The site on this target, a glyoxalase-like domain-containing protein from Oscillibacter, mixes greasy and charged chemistry in a small space. The target's W73, I94, V117 and Y121 offer nonpolar surface, while its D116, D120 and E124 put carboxylates close by. A binder has to cover the first group without leaving the second short of water or polar partners.

The binder here is a nanobody. Every structure and outcome below comes from computer prediction rather than measurement, so real binding may differ.

Target sequence: MNVVADFGANVQLDNGLFLQTIDTWSKFINNKDICLKNNASELYFEEVDIDEFLIKLKAAHIEYVHEPLEHSWGQRAVRFYDPDHHIIEVAEDIVRVVKRFCNSGLSEEEVAVRMDVPVDYVKESRA

Starting nanobody: DVQLVESGGGLVQPGGSLRLSCAASESLSFGSKMAWYRQGPGEQRELVAVIFGFNNKGYADSVKGRFTISRDNAKNMVYLLMSNLRPEDTAVYYCNRGINGPWGQGTQVTVSS

Computed backbone of the complex, before any changes:
């Protein structure tokens, strides 16, 4: 995800998401109370190079919601707070997980068992 | 700690259709894996279909083109639409997040010919 436009009080991201300052947002919602760190929602992203992302994240002095974890099917994920205390989840791209297992020396059938997915799913993900 | 309850099974003739439902007791993570399995008489449980997120789907060869998995996270539901059913599709069908989770009662599908 990359910044594609910056309008001062808000910033456009390449996936159609906009970021706004608290002052601007408060005005748009008729000065309703803003409750940061309410834990009520998350933004979800997938990352092709999660190893590089995790290194950057650790260096950034962010507050984790939980430590990076690996699901039983091999996909890694992490949740953390952005500077305004919104919850962000970043998960490894599932096609990248398939390729990672294949590159580690596992056959397609072994990857299918490891990830608990049909073998055709593995074959299609590699194509 | 999330309970999954299967329903929608029944008796159907070959060539018929059924839609199975899997109700979750609490919200499903948007990106998490959900799957349908089945176990026929005297057989081991086999993976039938998998879904990651909303649109990333996989199917066993035996059901590809006939079965469709989907999910509705707003309703905490996972579905399996089965069409052109065959006698060999007769089984107890289970939904689960992964192979290590506790299994529910399942829902019986019987294709009689």
């Amino acid at each position: 995800m990359n910044v594609v436009a910056d309008f001062g009080a808000n910033v456009q991201l390449d996936n159609g998401l906009f970021l706004q300052t608290i002052d601007t947002w408060s005005k748009f919602i008729n000065n309703k109370d803003i409750c940061l760190k309410n834990n009520a929602s998350e933004l979800y992203f997938e990352e092709v190079d999660i190893d590089e992302f995790l290194i950057k994240l650790k260096a950034a002095h962010i507050e984790y919601v939980h430590e990076p974890l690996e699901h039983s099917w091999g996909q890694r994920a992490v949740r953390f707070y952005d500077p305004d205390h919104h919850i962000i989840e970043v998960a490894e791209d599932i096609v990248r997980v398939v390729k990672r297992f294949c590159n580690s020396g596992l056959s397609e059938e072994e990857v299918a068992v490891r990830m608990d997915v049909p073998v055709d799913y593995v074959k299609e993900s590699r194509a | 700690d999330v309970q999954l309850v299967e329903s929608g099974g029944g008796l159907v003739q070959p060539g018929g259709s059924l839609r199975l439902s899997c109700a979750a007791s609490e919200s499903l993570s948007f990106g998490s894996k959900m799957a349908w399995y089945r176990q026929g008489p005297g057989e081991q449980r086999e993976l039938v279909a998998v879904i990651f997120g909303f649109n990333n789907k996989g199917y066993a060869d035996s059901v590809k083109g006939r079965f469709t998995i989907s999910r509705d996270n707003a309703k905490n539901m996972v579905y399996l639409l089965m069409s052109n059913l065959r006698p060999e599709d007769t089984a107890v069908y289970y939904c689960n997040r992964g192979i290590n989770g506790p299994w529910g009662q399942g829902t019986q599908v019987t294709v009689s010919s």

Numbering is sequential along each chain and follows no antibody scheme. Edits are always in the binder, and each variant is compared with the template, the best design so far. At the start, binder F52 in CDR2 lies against the target's W73, I94, V117 and Y121, and binder N56 hydrogen-bonds to that tyrosine. In CDR1, F30 rests on target Y44 and K33 forms a salt bridge with target D116.

F30Y+F52K+N56S is predicted to bind much more weakly than the template. It has no reliable docking position, so its new contacts cannot be read. Lysine at 52 would bring a charge into a nonpolar patch, a plausible cause, though the other edits are not ruled out.

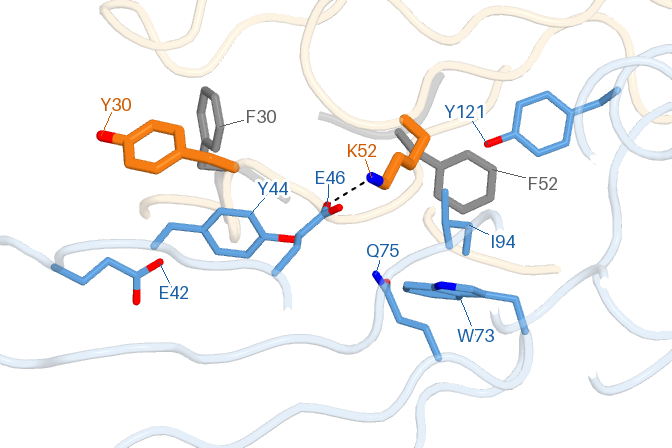
F52K and F30Y near target Y44, W73, I94 and Y121, with old side chains in gray, new ones in orange and target residues in blue. In every panel, a dashed line is a polar contact in that particular model; the text goes by what most predictions agree on, which may be fewer bonds.

F52W+N56D+Y59W, all in CDR2, is also predicted to bind far more weakly, with no settled pose. Tryptophan keeps 52 aromatic but may be too large, and aspartate replaces the amide that bonded to target Y121 with a charge.

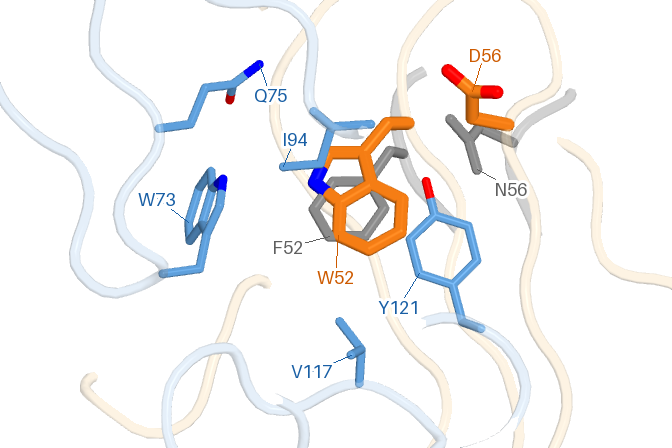
F52W and N56D beside target W73, I94, V117 and Y121.

For S29A+V50K+F52E+K57R, predicted binding is much weaker and the placement is uncertain. Binder V50 sat against target V117 and P118, so two neighbouring hydrophobic residues become charged. Burying them would probably be costly.

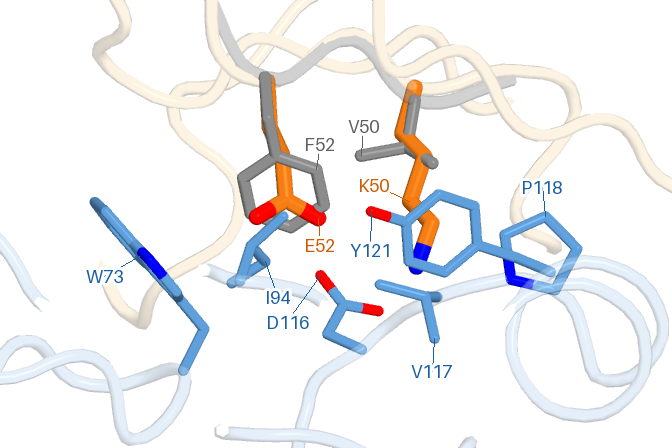
F52E and V50K, laid onto the template's pose, near target W73, V117, P118 and Y121.

F52M+G58D+R97W is predicted to bind much more weakly and yields no dependable complex. Methionine is greasy but lacks a flat ring, while D58 adds an acid where glycine grazed target P118 and Y121. Binder R97 had no steady contact to lose.

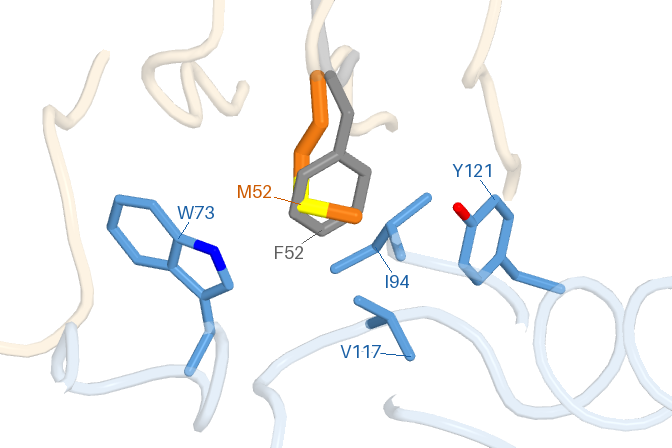
F52M, laid onto the template's pose, among target W73, I94, V117 and Y121.

K57N+Y59R+G98Y is predicted to bind far more weakly as well, and its docking is unresolved. All three original residues only skimmed the target, so lost contacts do not explain this. Tyrosine at 98 in CDR3 might crowd the area around target D116.

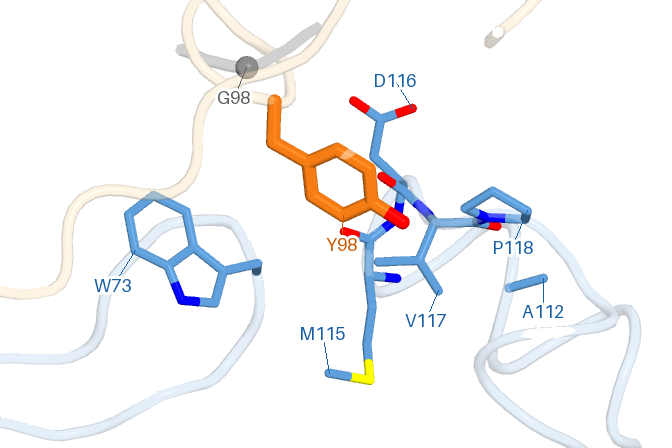
G98Y, laid onto the template's pose, near target W73, M115 and D116.

With G31V+S32Y+F52V+N56V, the prediction is much weaker binding and no trustworthy pose. Valine has less reach than phenylalanine at 52, and at 56 its side chain cannot hydrogen-bond to target Y121. CDR1 also gains bulk.

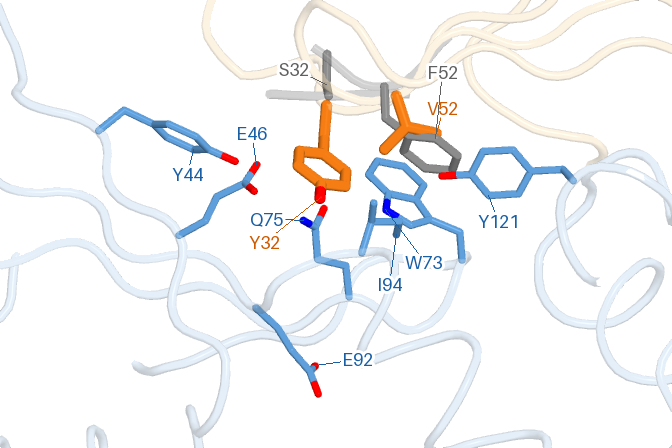
F52V and S32Y, laid onto the template's pose, near target Y44, W73, I94 and Y121.

S32G+K33R+I99K is predicted to bind more tightly and becomes the template. Binder R33 keeps lysine's contact with target W73 and its salt bridge and backbone hydrogen bond to D116, though the bond to the M115 backbone goes. Binder K99 now lies against target D116, which isoleucine hardly reached, while G32 makes no steady contact and V50 slips off target P118. More positive side chain around the aspartate is a reasonable explanation, but no edit is isolated.

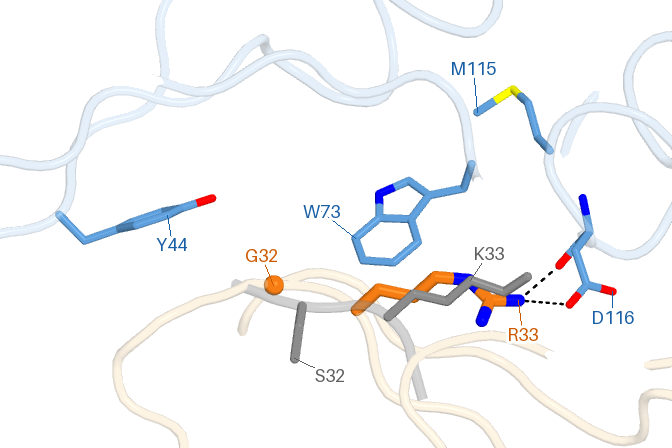
K33R and S32G near target Y44, W73, M115 and D116.

G32W+R33W+F52I+Y59V is predicted to bind much more weakly than this new template, without a credible pose. Tryptophan at 33 cannot form the salt bridge to target D116, and the ring at 52 disappears too.

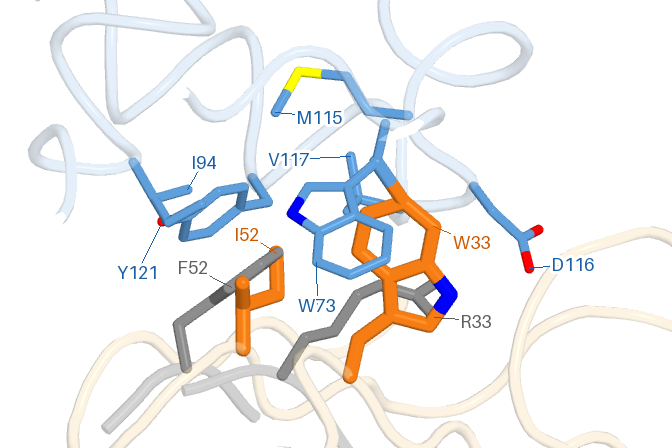
R33W and F52I near target W73, I94, D116 and Y121.

F30Y+N56S+K99E is predicted to bind about as tightly as the template, which stays in place. Binder S56 preserves the hydrogen bond to target Y121, and Y30 settles against target Y44. Binder E99 leaves target D116 to hydrogen-bond with H71 and lean on W73, while the binder's G98 backbone bonds to target S72. These new contacts may offset the loss, so a positive charge at 99 is not essential here.

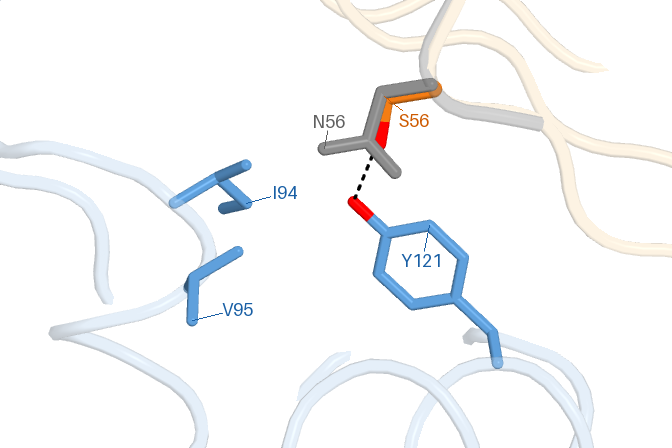
N56S beside target I94, V95 and Y121.

Much weaker binding is predicted for G31Y+R33F+V50W+N56Y, which finds no clear placement. Aromatic rings replace the salt bridge to target D116, the amide beside Y121 and the small contact with V117. Crowding and lost polar pairing could both contribute.

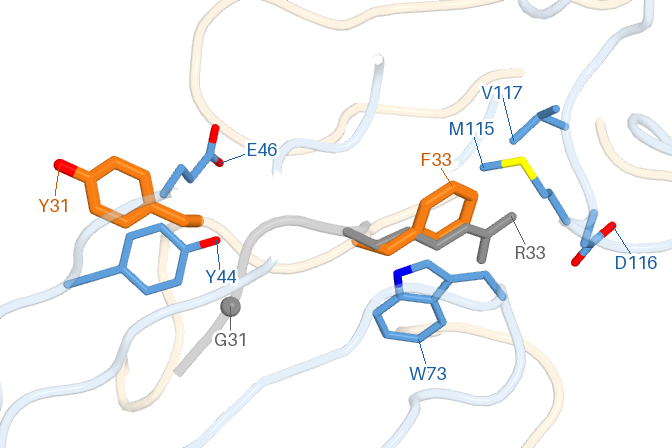
R33F and G31Y, laid onto the template's pose, near target Y44, W73 and D116.

G31L+F52S+G58D is predicted to bind far more weakly, again with an uncertain pose. Serine at 52 would leave the nonpolar patch largely uncovered, and D58 would sit near an already acidic stretch of the target.

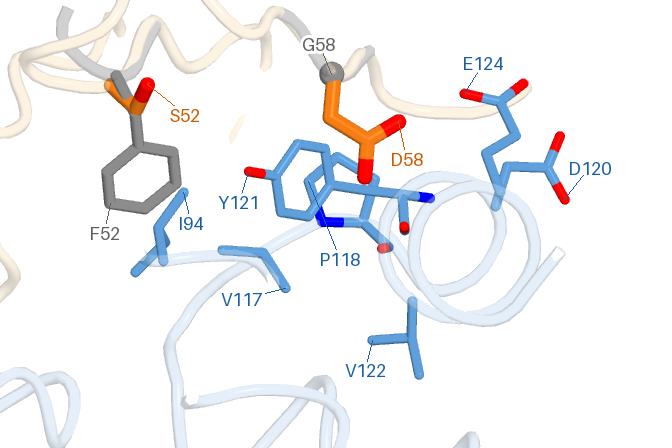
F52S and G58D, laid onto the template's pose, near target V117, D120, Y121 and E124.

L28I+G32S+F54H+G98H is predicted to bind more tightly and takes over as the template. Binder H98 fits against target S72, W73 and D116, where glycine had no steady contact, and the binder's K99 backbone gains a hydrogen bond to D116. Histidine's compact, polar ring seems suited to a spot shared by an indole and a carboxylate. The other three positions make no lasting contact before or after, so H98 is the likeliest contributor, although effects on loop shape remain possible.

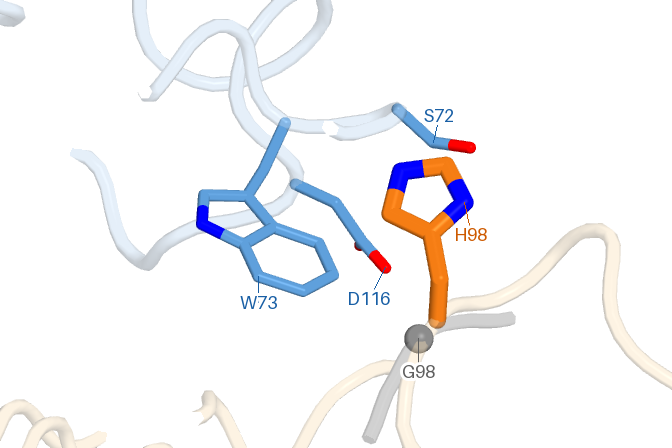
G98H against target S72, W73 and D116.

R33T+F52Y+N56Y+R97L is predicted to bind much more weakly and cannot be placed reliably. Threonine is too short and uncharged to replace the arginine at target D116, and two new tyrosines may crowd CDR2.

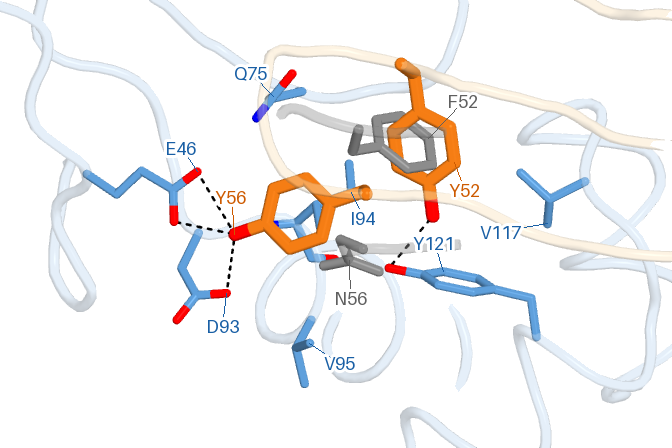
F52Y and N56Y near target I94, V117 and Y121.

For S29V+F52Y+Y59E+H98T, the prediction is weaker binding. Binder Y52 reaches the same target residues as phenylalanine, so tyrosine can fit. However, V29 loses the hydrogen bond that S29 makes to target E89 in this template, and T98 touches target W73 but gives up S72 and D116. New hydrogen bonds, from the binder's G31 backbone to target Y44 and from R33 to the target's M115 backbone, apparently do not compensate.

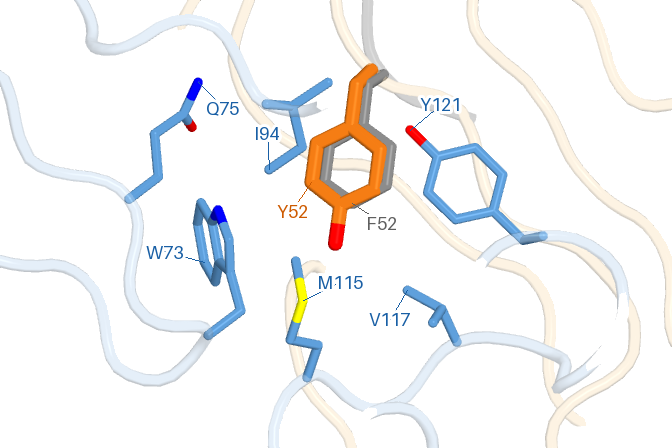
F52Y among target W73, I94, V117 and Y121.

G31S+N56R+H98D+K99I is predicted to bind more weakly. Binder S31 gains a hydrogen bond to target E89, and R56 trades target Y121 for a salt bridge with D93 and contact with I94. In CDR3, D98 only hydrogen-bonds to target S72, while I99 covers target S72, W73 and D116 but loses K99's bonds to D116 and the V113 backbone. The contacts given up seem to be worth more than those gained.

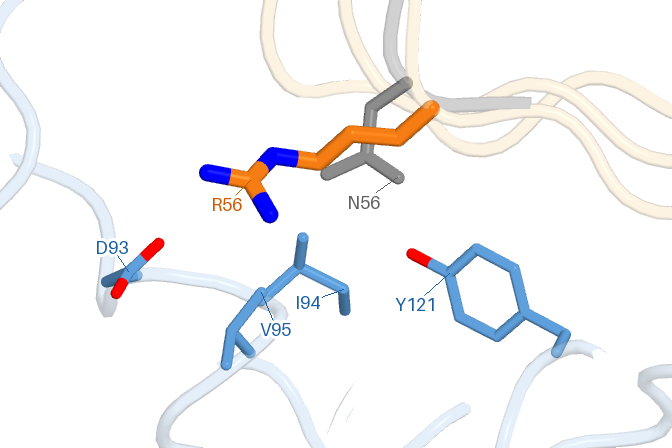
N56R near target D93, I94 and Y121.

F30Y+G58P+Y59R is also predicted to bind more weakly. Binder Y30 stays on target Y44, P58 gains contact with target Y121, and R59 loses only a faint touch on target P118. The contacts do not account for the drop, though proline may strain the CDR2 backbone.

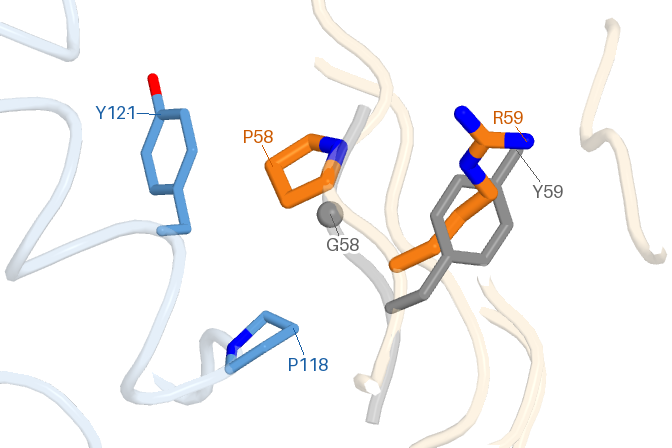
G58P and Y59R near target P118 and Y121.

F30Y+F52I+H54F+K99E is predicted to bind much more weakly. Binder I52 keeps target W73 and I94 but no longer reaches V117 or Y121, and binder N56 loses its hydrogen bond to Y121. This time E99 stays beside target D116, acid against acid. Binder S29 and Y37 also lose their respective bond to target E89 and packing against D116. Added contacts, including Y30 with target E42 and F54 with target Y44, evidently fall short.

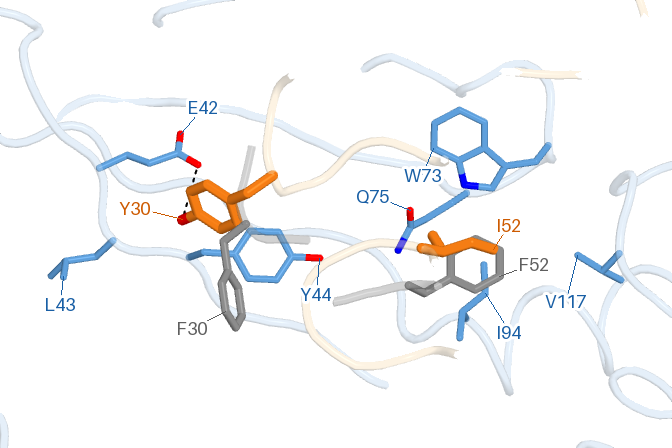
F52I and F30Y near target Y44, W73, I94 and V117.

Weaker binding is predicted for S29A+F30L+N56G. Binder L30 still meets target Y44, but A29 cannot hydrogen-bond to target E89 and G56 scarcely reaches target Y121. Losing those polar contacts is the simplest reading.

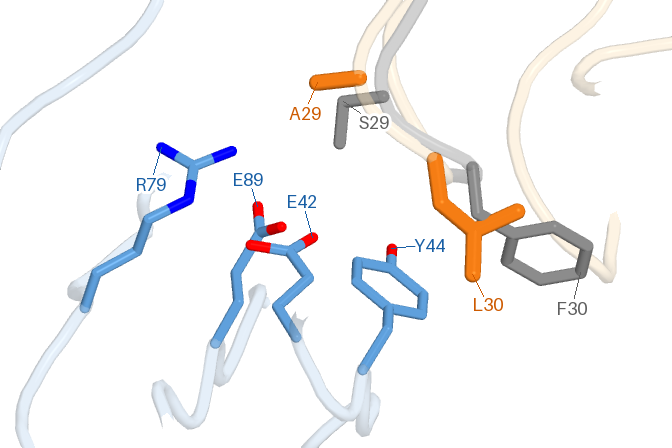
S29A and F30L near target Y44, R79 and E89.

The best design overall is the template carrying L28I+K33R+F54H+G98H+I99K relative to the start, with position 32 back to serine. It is predicted to bind more tightly than the starting nanobody, with moderate confidence in the modelled interface.

Final nanobody: DVQLVESGGGLVQPGGSLRLSCAASESISFGSRMAWYRQGPGEQRELVAVIFGHNNKGYADSVKGRFTISRDNAKNMVYLLMSNLRPEDTAVYYCNRHKNGPWGQGTQVTVSS

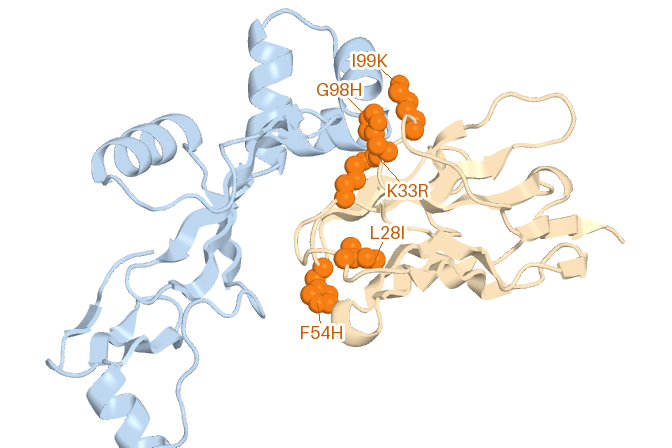
The whole final complex, with the target pale blue, the binder pale orange and side chains that differ from the start as orange spheres.

The predictions favor a binder with phenylalanine at 52 spanning the target's W73, I94, V117 and Y121, flanked by V50 and framework L47 on target V117. Every variant that replaces F52 fares worse, though always with other edits present. Around target D116, they favor arginine at 33, framework Y37 as a hydrogen-bond partner, histidine at 98 and lysine at 99. At the edges, they favor small hydrogen-bonding side chains, namely serine at 29 for target E89 and asparagine or perhaps serine at 56 for target Y121. Binder F30 covers target Y44, and framework K64 pairs with target D120 and E124 throughout the successive templates.

The changes to avoid, on these predictions, are charged or small residues at 52, charge or bulk at 50, loss of the positive charge at 33, and an acid held against target D116. Extra contacts count for little when they come at the expense of this core.